Student: The target is a putative phage related protein from Selenomonas ruminantium.

Target sequence: MQYQNRWHREHRRVNLKPVHDRIRQLRLGLMLHSYIYYKLGKSIISDAKWDDRARELVRLQKKFPSVAKKVRFAKLYQDFDGSTGFHLAGEVDAAMIRKAHFLLAIEKEFSK

Starting minibinder: SVEELFESFKKMSKEEKIKFLEEYADKVVRSGDKEKAKILIKLMIKYMGLEYEIVADELDDFLKNGGNLAKFFGNLIKILKKQYS

Predicted structure:
Amino acid sequence: MQYQNRWHREHRRVNLKPVHDRIRQLRLGLMLHSYIYYKLGKSIISDAKWDDRARELVRLQKKFPSVAKKVRFAKLYQDFDGSTGFHLAGEVDAAMIRKAHFLLAIEKEFSK
Amino acid sequence: SVEELFESFKKMSKEEKIKFLEEYADKVVRSGDKEKAKILIKLMIKYMGLEYEIVADELDDFLKNGGNLAKFFGNLIKILKKQYS
């Protein structure tokens, strides 16, 4: 005999997709900006903006640790404290290198 | 010229900027013009506060969706609308 109770399924759920998306975006961005800085010797955001994004990521990972464990790059960021991106620069793959160069090309459209 | 476009866009209200982006995006999607696509992304970054990491994230979805420009720009404009609401 199977028992299914419809009102037991009506859980109040906090929608965590925006948190999941933001953590992914911050992780991807910090890796790409770190690669551009340490491997290419260039920059498309200020040090202050990099620090702000790093602090935001640290806050979100602390507040939502279960989400942070499920988001892309979790192992790389498990001990991330926001102090440096040097170790992030070496972890980009070929696809991410292509994205870094695309972002640089977008930035060049503003150079003058 | 691109410079004239940027100066015109810069002076627009928030509502005018969104309408312009939607119209320009429609033209880019219909034509597939890669240079205009880059200009559109620059307008969003420079004058609408779109973050580079959001563009990079949407590029992953773009490749996953077989290069669907309509979805790419539709999603970016949706994000900008949400930031301005």

Tutor: All the structures and binding effects here are computed predictions, not measurements.

Student: Does Y52->R with A56->W make this binder stickier to the target?

Tutor: No, far less sticky, by prediction. In the binder's fourth helix, Y52 nestles against target H33, I44, I45 and L103 and hydrogen-bonds to E107, while binder A56 rests on target L28. The candidate has no reliable docking. A charge in that largely greasy patch could be responsible, as could tryptophan's bulk.

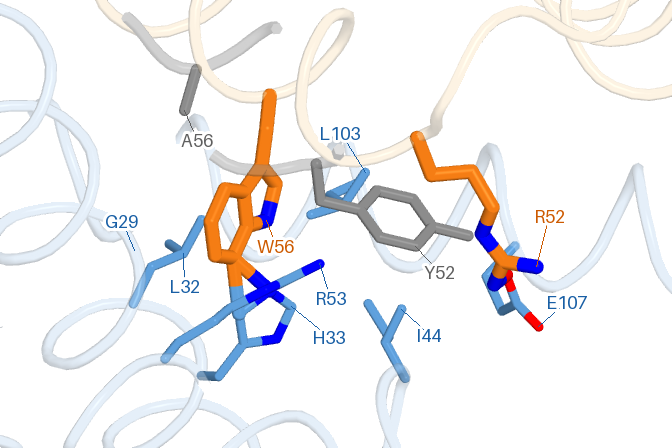
Y52->R and A56->W, with old side chains gray, new ones orange, and target residues including L32, H33 and E107 blue. The close-ups each come from a single predicted structure, whose polar contacts are dashed; some don't hold up in repeat predictions, and the text doesn't count them.

Student: Y52->L alone: good idea or bad idea for binding?

Tutor: Bad idea; predicted binding drops. Leucine touches target E107 but loses the hydrogen bond and the ring's other contacts. The binder shifts, its K38 and I41 moving from target I106 to F110, which suggests that tyrosine anchors it.

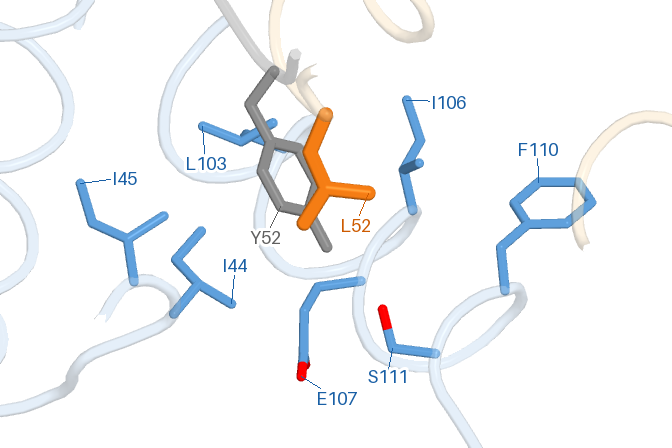
Y52->L with target I44, I45, L103 and E107.

Student: Would the I54->L candidate bind weaker than the baseline, our best design so far, or stronger?

Tutor: Much weaker, the prediction says. Binder I54, in helix four, only grazes target Q25, yet leucine leaves no dependable placement. The contacts don't explain this.

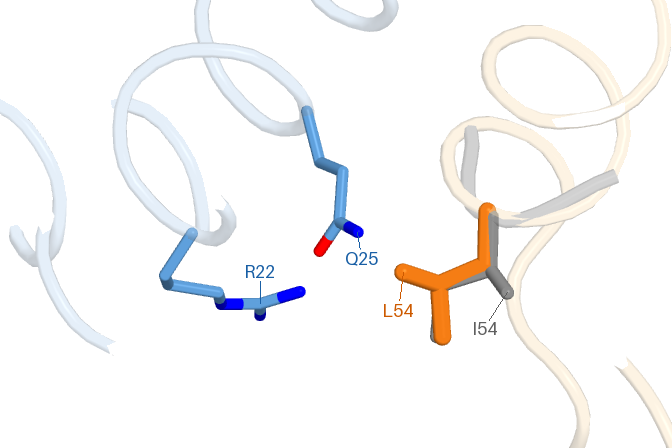
I54->L with target R22 and Q25.

Student: Do A56->V and D60->G make the binder stickier?

Tutor: No, far less sticky in the model. Binder A56 sits on target L28 and binder D60 forms salt bridges with target R72 and K99; afterward, no clear arrangement emerges. Glycine removes the charge and may loosen helix four, while valine may crowd the interface.

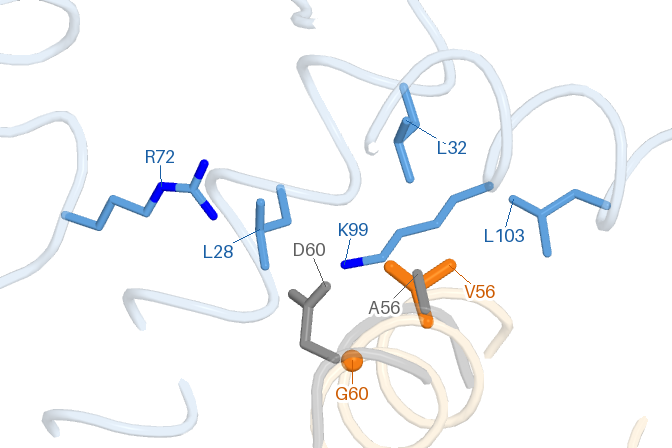
A56->V and D60->G with target L28, R72 and K99.

Student: Is K42->E a good idea or a bad one?

Tutor: A bad one; computed binding plunges. Binder K42, in helix three, lies along target I106, E109 and F110 and hydrogen-bonds to the E109 backbone. With glutamate, the docking is uncertain. It cannot donate that bond, and E109 probably repels it.

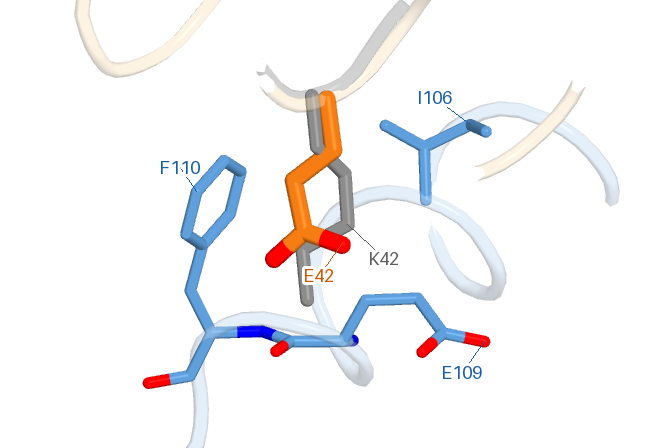
K42->E, overlaid on the earlier pose, with target I106, E109 and F110.

Student: Would F6->D with E51->D bind weaker or stronger?

Tutor: Stronger, by prediction, so this becomes the baseline. Binder position 6, in helix one, touches target F110 before and after. In a binder loop, D51 keeps the salt bridge to target R53 but loses the one to R22. Elsewhere, binder I39 and L43 gain contact with target F110, and binder K42 bonds to the target's E107 backbone. Binder Y52 loses target I45, and binder E53 its bond to target H33. This pair alone can't tell us which replacement helps.

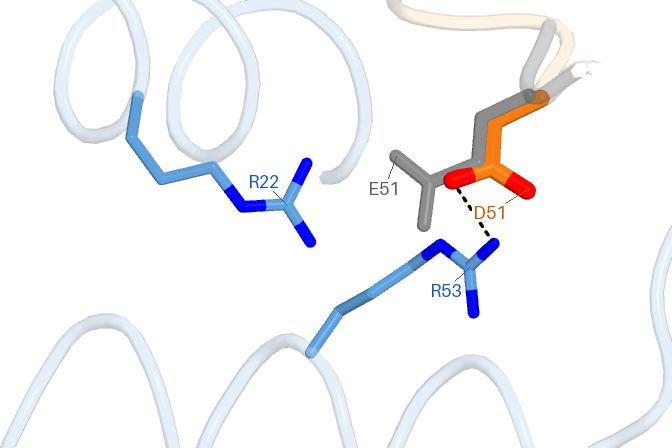
E51->D with target R22 and R53.

Student: Does going back with D51->E make it stickier?

Tutor: Yes, stickier in the model, and we carry it forward. The longer side chain bridges to target R22 as well as R53 and lies against R53 again, so reach seems to matter. Binder Y52 also regains target I45. Only F6->D now differs from the start, so it earns credit for the net gain.

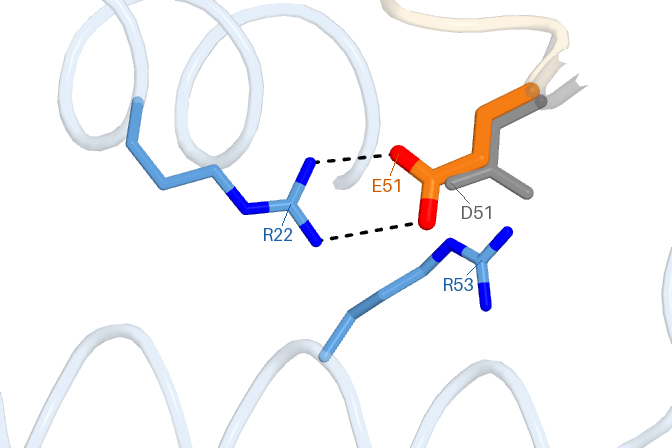
D51->E with target R22 and R53.

Student: Y52->M plus D57->Q: good idea or bad?

Tutor: Bad; predicted binding falls steeply. Binder Y52 has its broad packing and its bond to target E107, while binder D57, also in helix four, forms a salt bridge with target R24 and a hydrogen bond with Q25. The candidate finds no convincing position, perhaps for want of the ring, the charge or both.

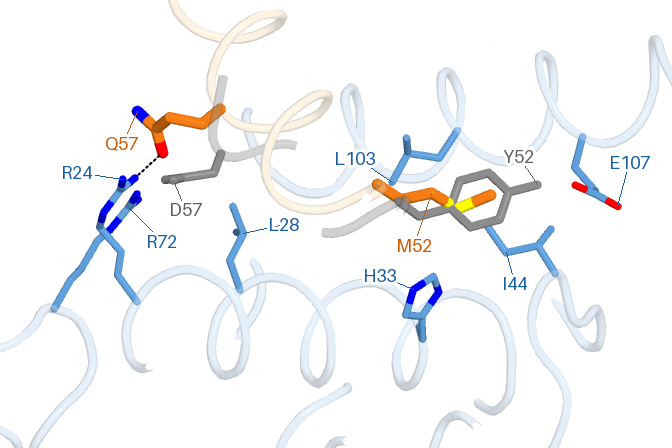
Y52->M and D57->Q with target R24, H33, I44 and E107.

Student: Would Y52->F with D57->N bind weaker than the baseline, or stronger?

Tutor: Much weaker is the expectation, with no trustworthy docking. The shapes are similar, but phenylalanine lacks the hydroxyl for target E107, and asparagine lacks the charge for target R24. Shape alone appears insufficient for at least one of these positions.

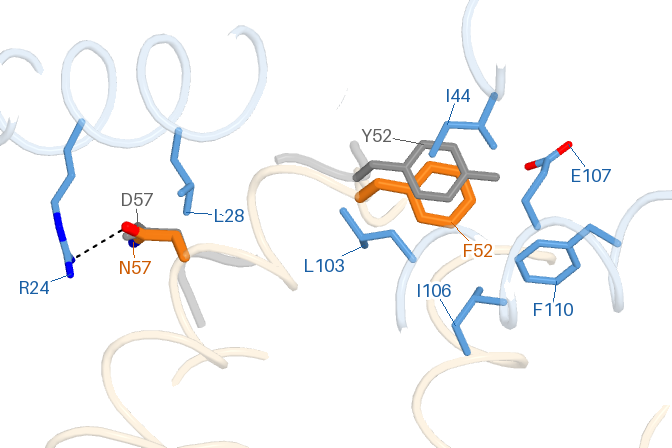
Y52->F and D57->N with target R24, I44, L103 and E107.

Student: Do L43->F and K46->R make it stickier?

Tutor: No, far less sticky, as computed. These helix-three positions swap roles at target F110: residue 43 goes from close packing to a faint touch, and residue 46 does the reverse. Binder I39 also loses F110, and binder K42, though now against target E107, loses its bonds to the E107 and E109 backbone. Those losses plausibly outweigh the arginine's contact.

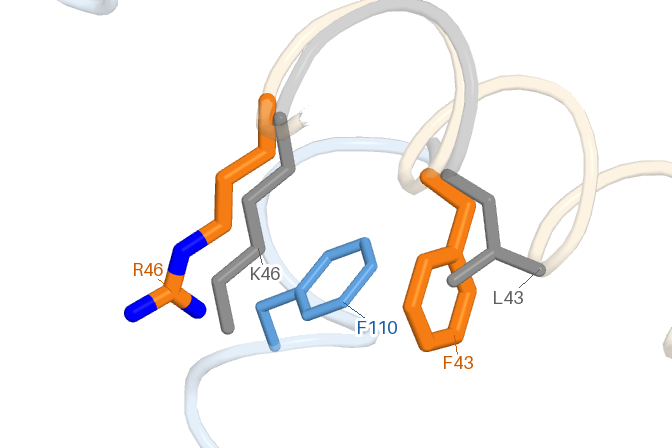
L43->F and K46->R with target F110.

Student: What about K38->N with V55->T, good or bad for binding?

Tutor: Bad; modelled affinity drops sharply. Binder K38 leans on target F102 and E109 from helix three, and binder V55 on target L103 from helix four. The candidate's placement is unresolved. Asparagine shortens the reach and threonine puts a hydroxyl beside a greasy partner; either might hurt.

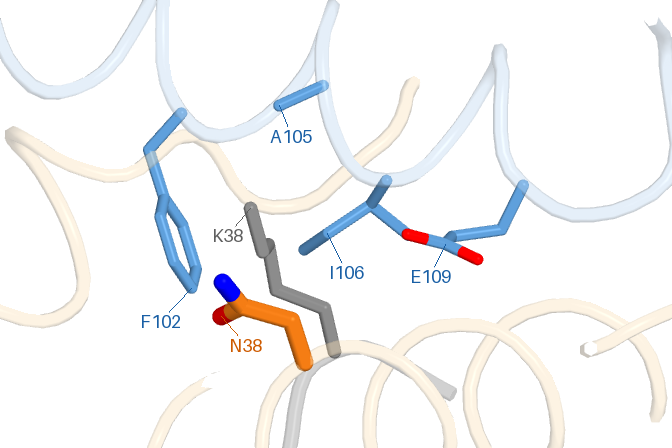
K38->N, overlaid on the earlier pose, with target F102, I106 and E109.

Student: Would K38->Y with Y52->M bind weaker or stronger?

Tutor: Far weaker, by prediction. The baseline's K38 meets target F102 and E109, and its Y52 spans the target patch around I44 and L103, but the candidate has no reliable fit. Losing Y52 is again a suspect, though methionine isn't tested alone.

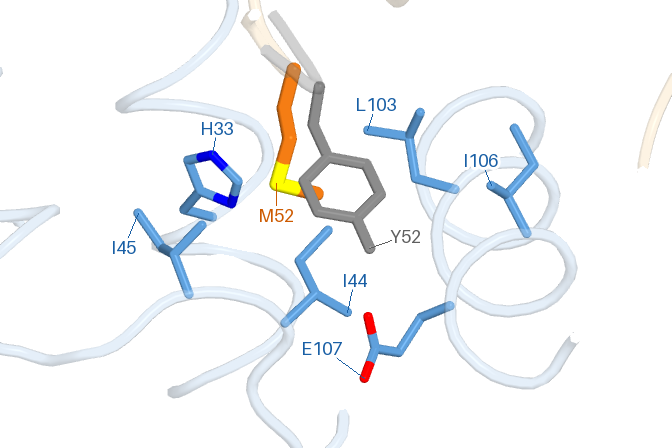
Y52->M, overlaid on the earlier pose, with target H33, I44, L103 and E107.

Student: Does I39->L with A56->I make the binder stickier?

Tutor: No, it's predicted to be much less sticky. Binder I39, in helix three, contacts target F110, and binder A56 contacts target L28; the new side chains can't be placed with confidence. Every enlargement of A56 has fared badly, suggesting tight space, but each came with another replacement.

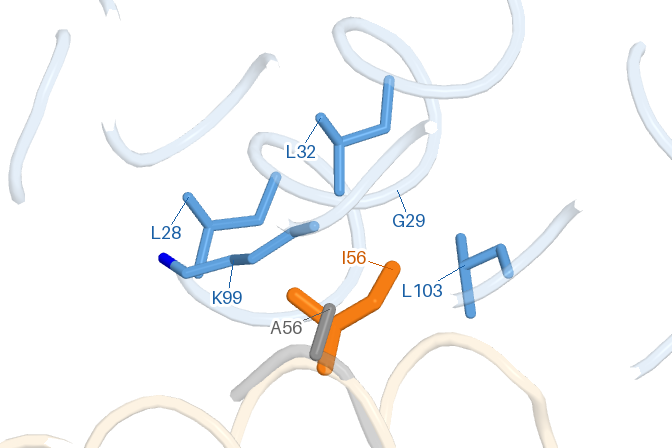
A56->I with target L28, G29 and L32.

Student: L63->K and Y84->N: good idea or bad idea?

Tutor: Good idea; predicted affinity rises, and both join the baseline. Neither binder L63, in helix four, nor Y84, in helix five, touches the target consistently. N84 doesn't either, and K63 sits near target R98, a like charge. The contacts don't account for the gain, and neither replacement can claim it alone.

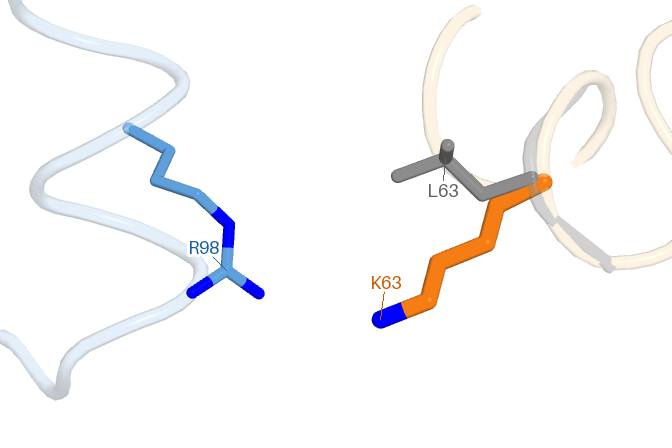
L63->K with target R98.

Student: Would K42->A with E53->D bind weaker than this baseline, or stronger?

Tutor: Much weaker in the model, which settles on no clear complex. Alanine can't make binder K42's bonds to the target's E107 and E109 backbone. Binder E53, in helix four, touches target Q25, hydrogen-bonds to H33 and pairs with the target's R53, and aspartate may fall short of them. Either loss could matter.

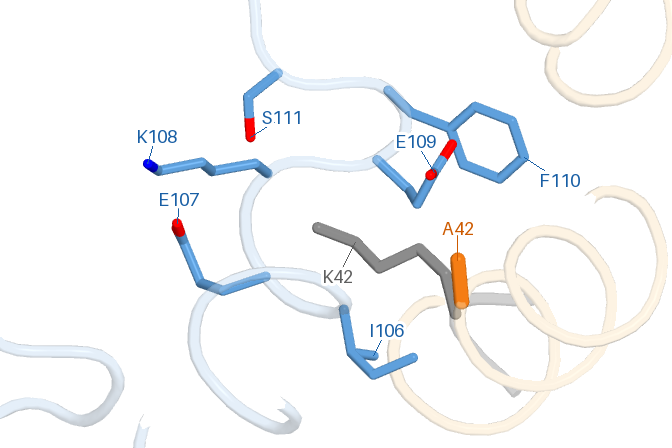
K42->A, overlaid on the earlier pose, with target I106, E107, E109 and F110.

Student: Does D60->F make it stickier?

Tutor: No, far less sticky, by prediction. The salt bridges to target R72 and K99 vanish, and phenylalanine finds no lasting partner. The binder shifts: its V2 and D6 leave target F110, while its K38 and I41 move onto it. The acid apparently helps hold helix four in place.

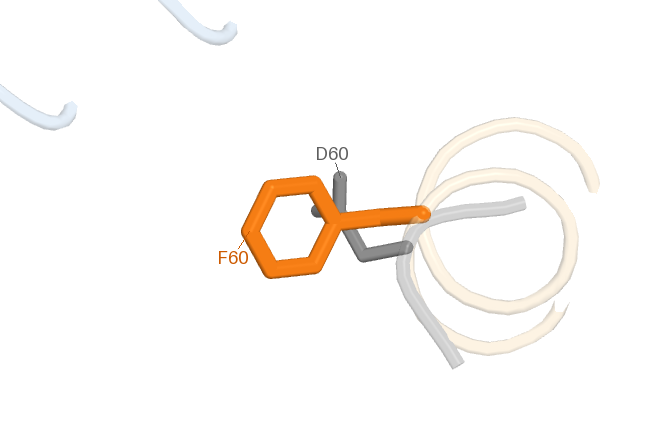
D60->F, with the old binder overlaid on the new pose and no target residue near enough to draw.

Student: Which design comes out best overall?

Tutor: The one carrying F6->D, L63->K and Y84->N. It has a confidently modelled interface and is predicted to bind far better than the start.

Final sequence: SVEELDESFKKMSKEEKIKFLEEYADKVVRSGDKEKAKILIKLMIKYMGLEYEIVADELDDFKKNGGNLAKFFGNLIKILKKQNS

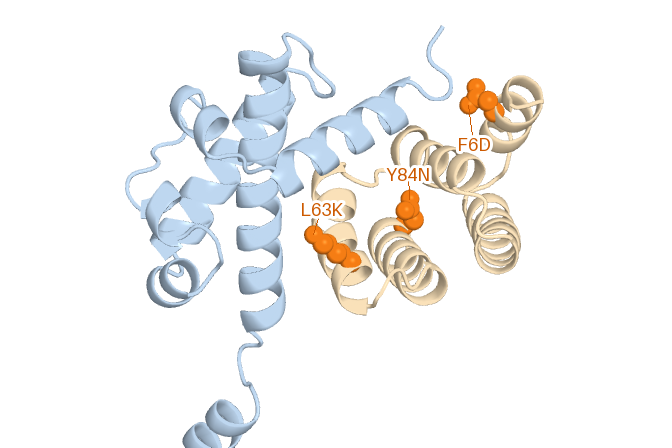
The whole final complex, with the target pale blue, the binder pale orange and side chains that differ from the start as orange spheres.

Student: So what does this target want from a binder?

Tutor: The predictions favor acids facing the target's basic residues: binder E51 for target R22 and R53, binder E53 for target R53, binder D57 for target R24, and binder D60 for target R72 and K99. Single replacements support this directly at 51, where glutamate beats aspartate, and at 60.

They also favor tyrosine at binder position 52, against the target's I44 and L103 patch, with small A56 and nonpolar V55 and L59 nearby. On the binder's third helix, K38, I39, I41 and L43 cover target F102, I106 and F110, while lysine at 42 donates hydrogen bonds to the target backbone. At binder position 6, aspartate is preferred to phenylalanine.

The predictions argue against reversing the binder's charge at 42, giving up its tyrosine at 52 or acid at 60, and, less certainly, adding bulk at 56. Keep isoleucine at 54 too: even a mild replacement with little target contact can be costly.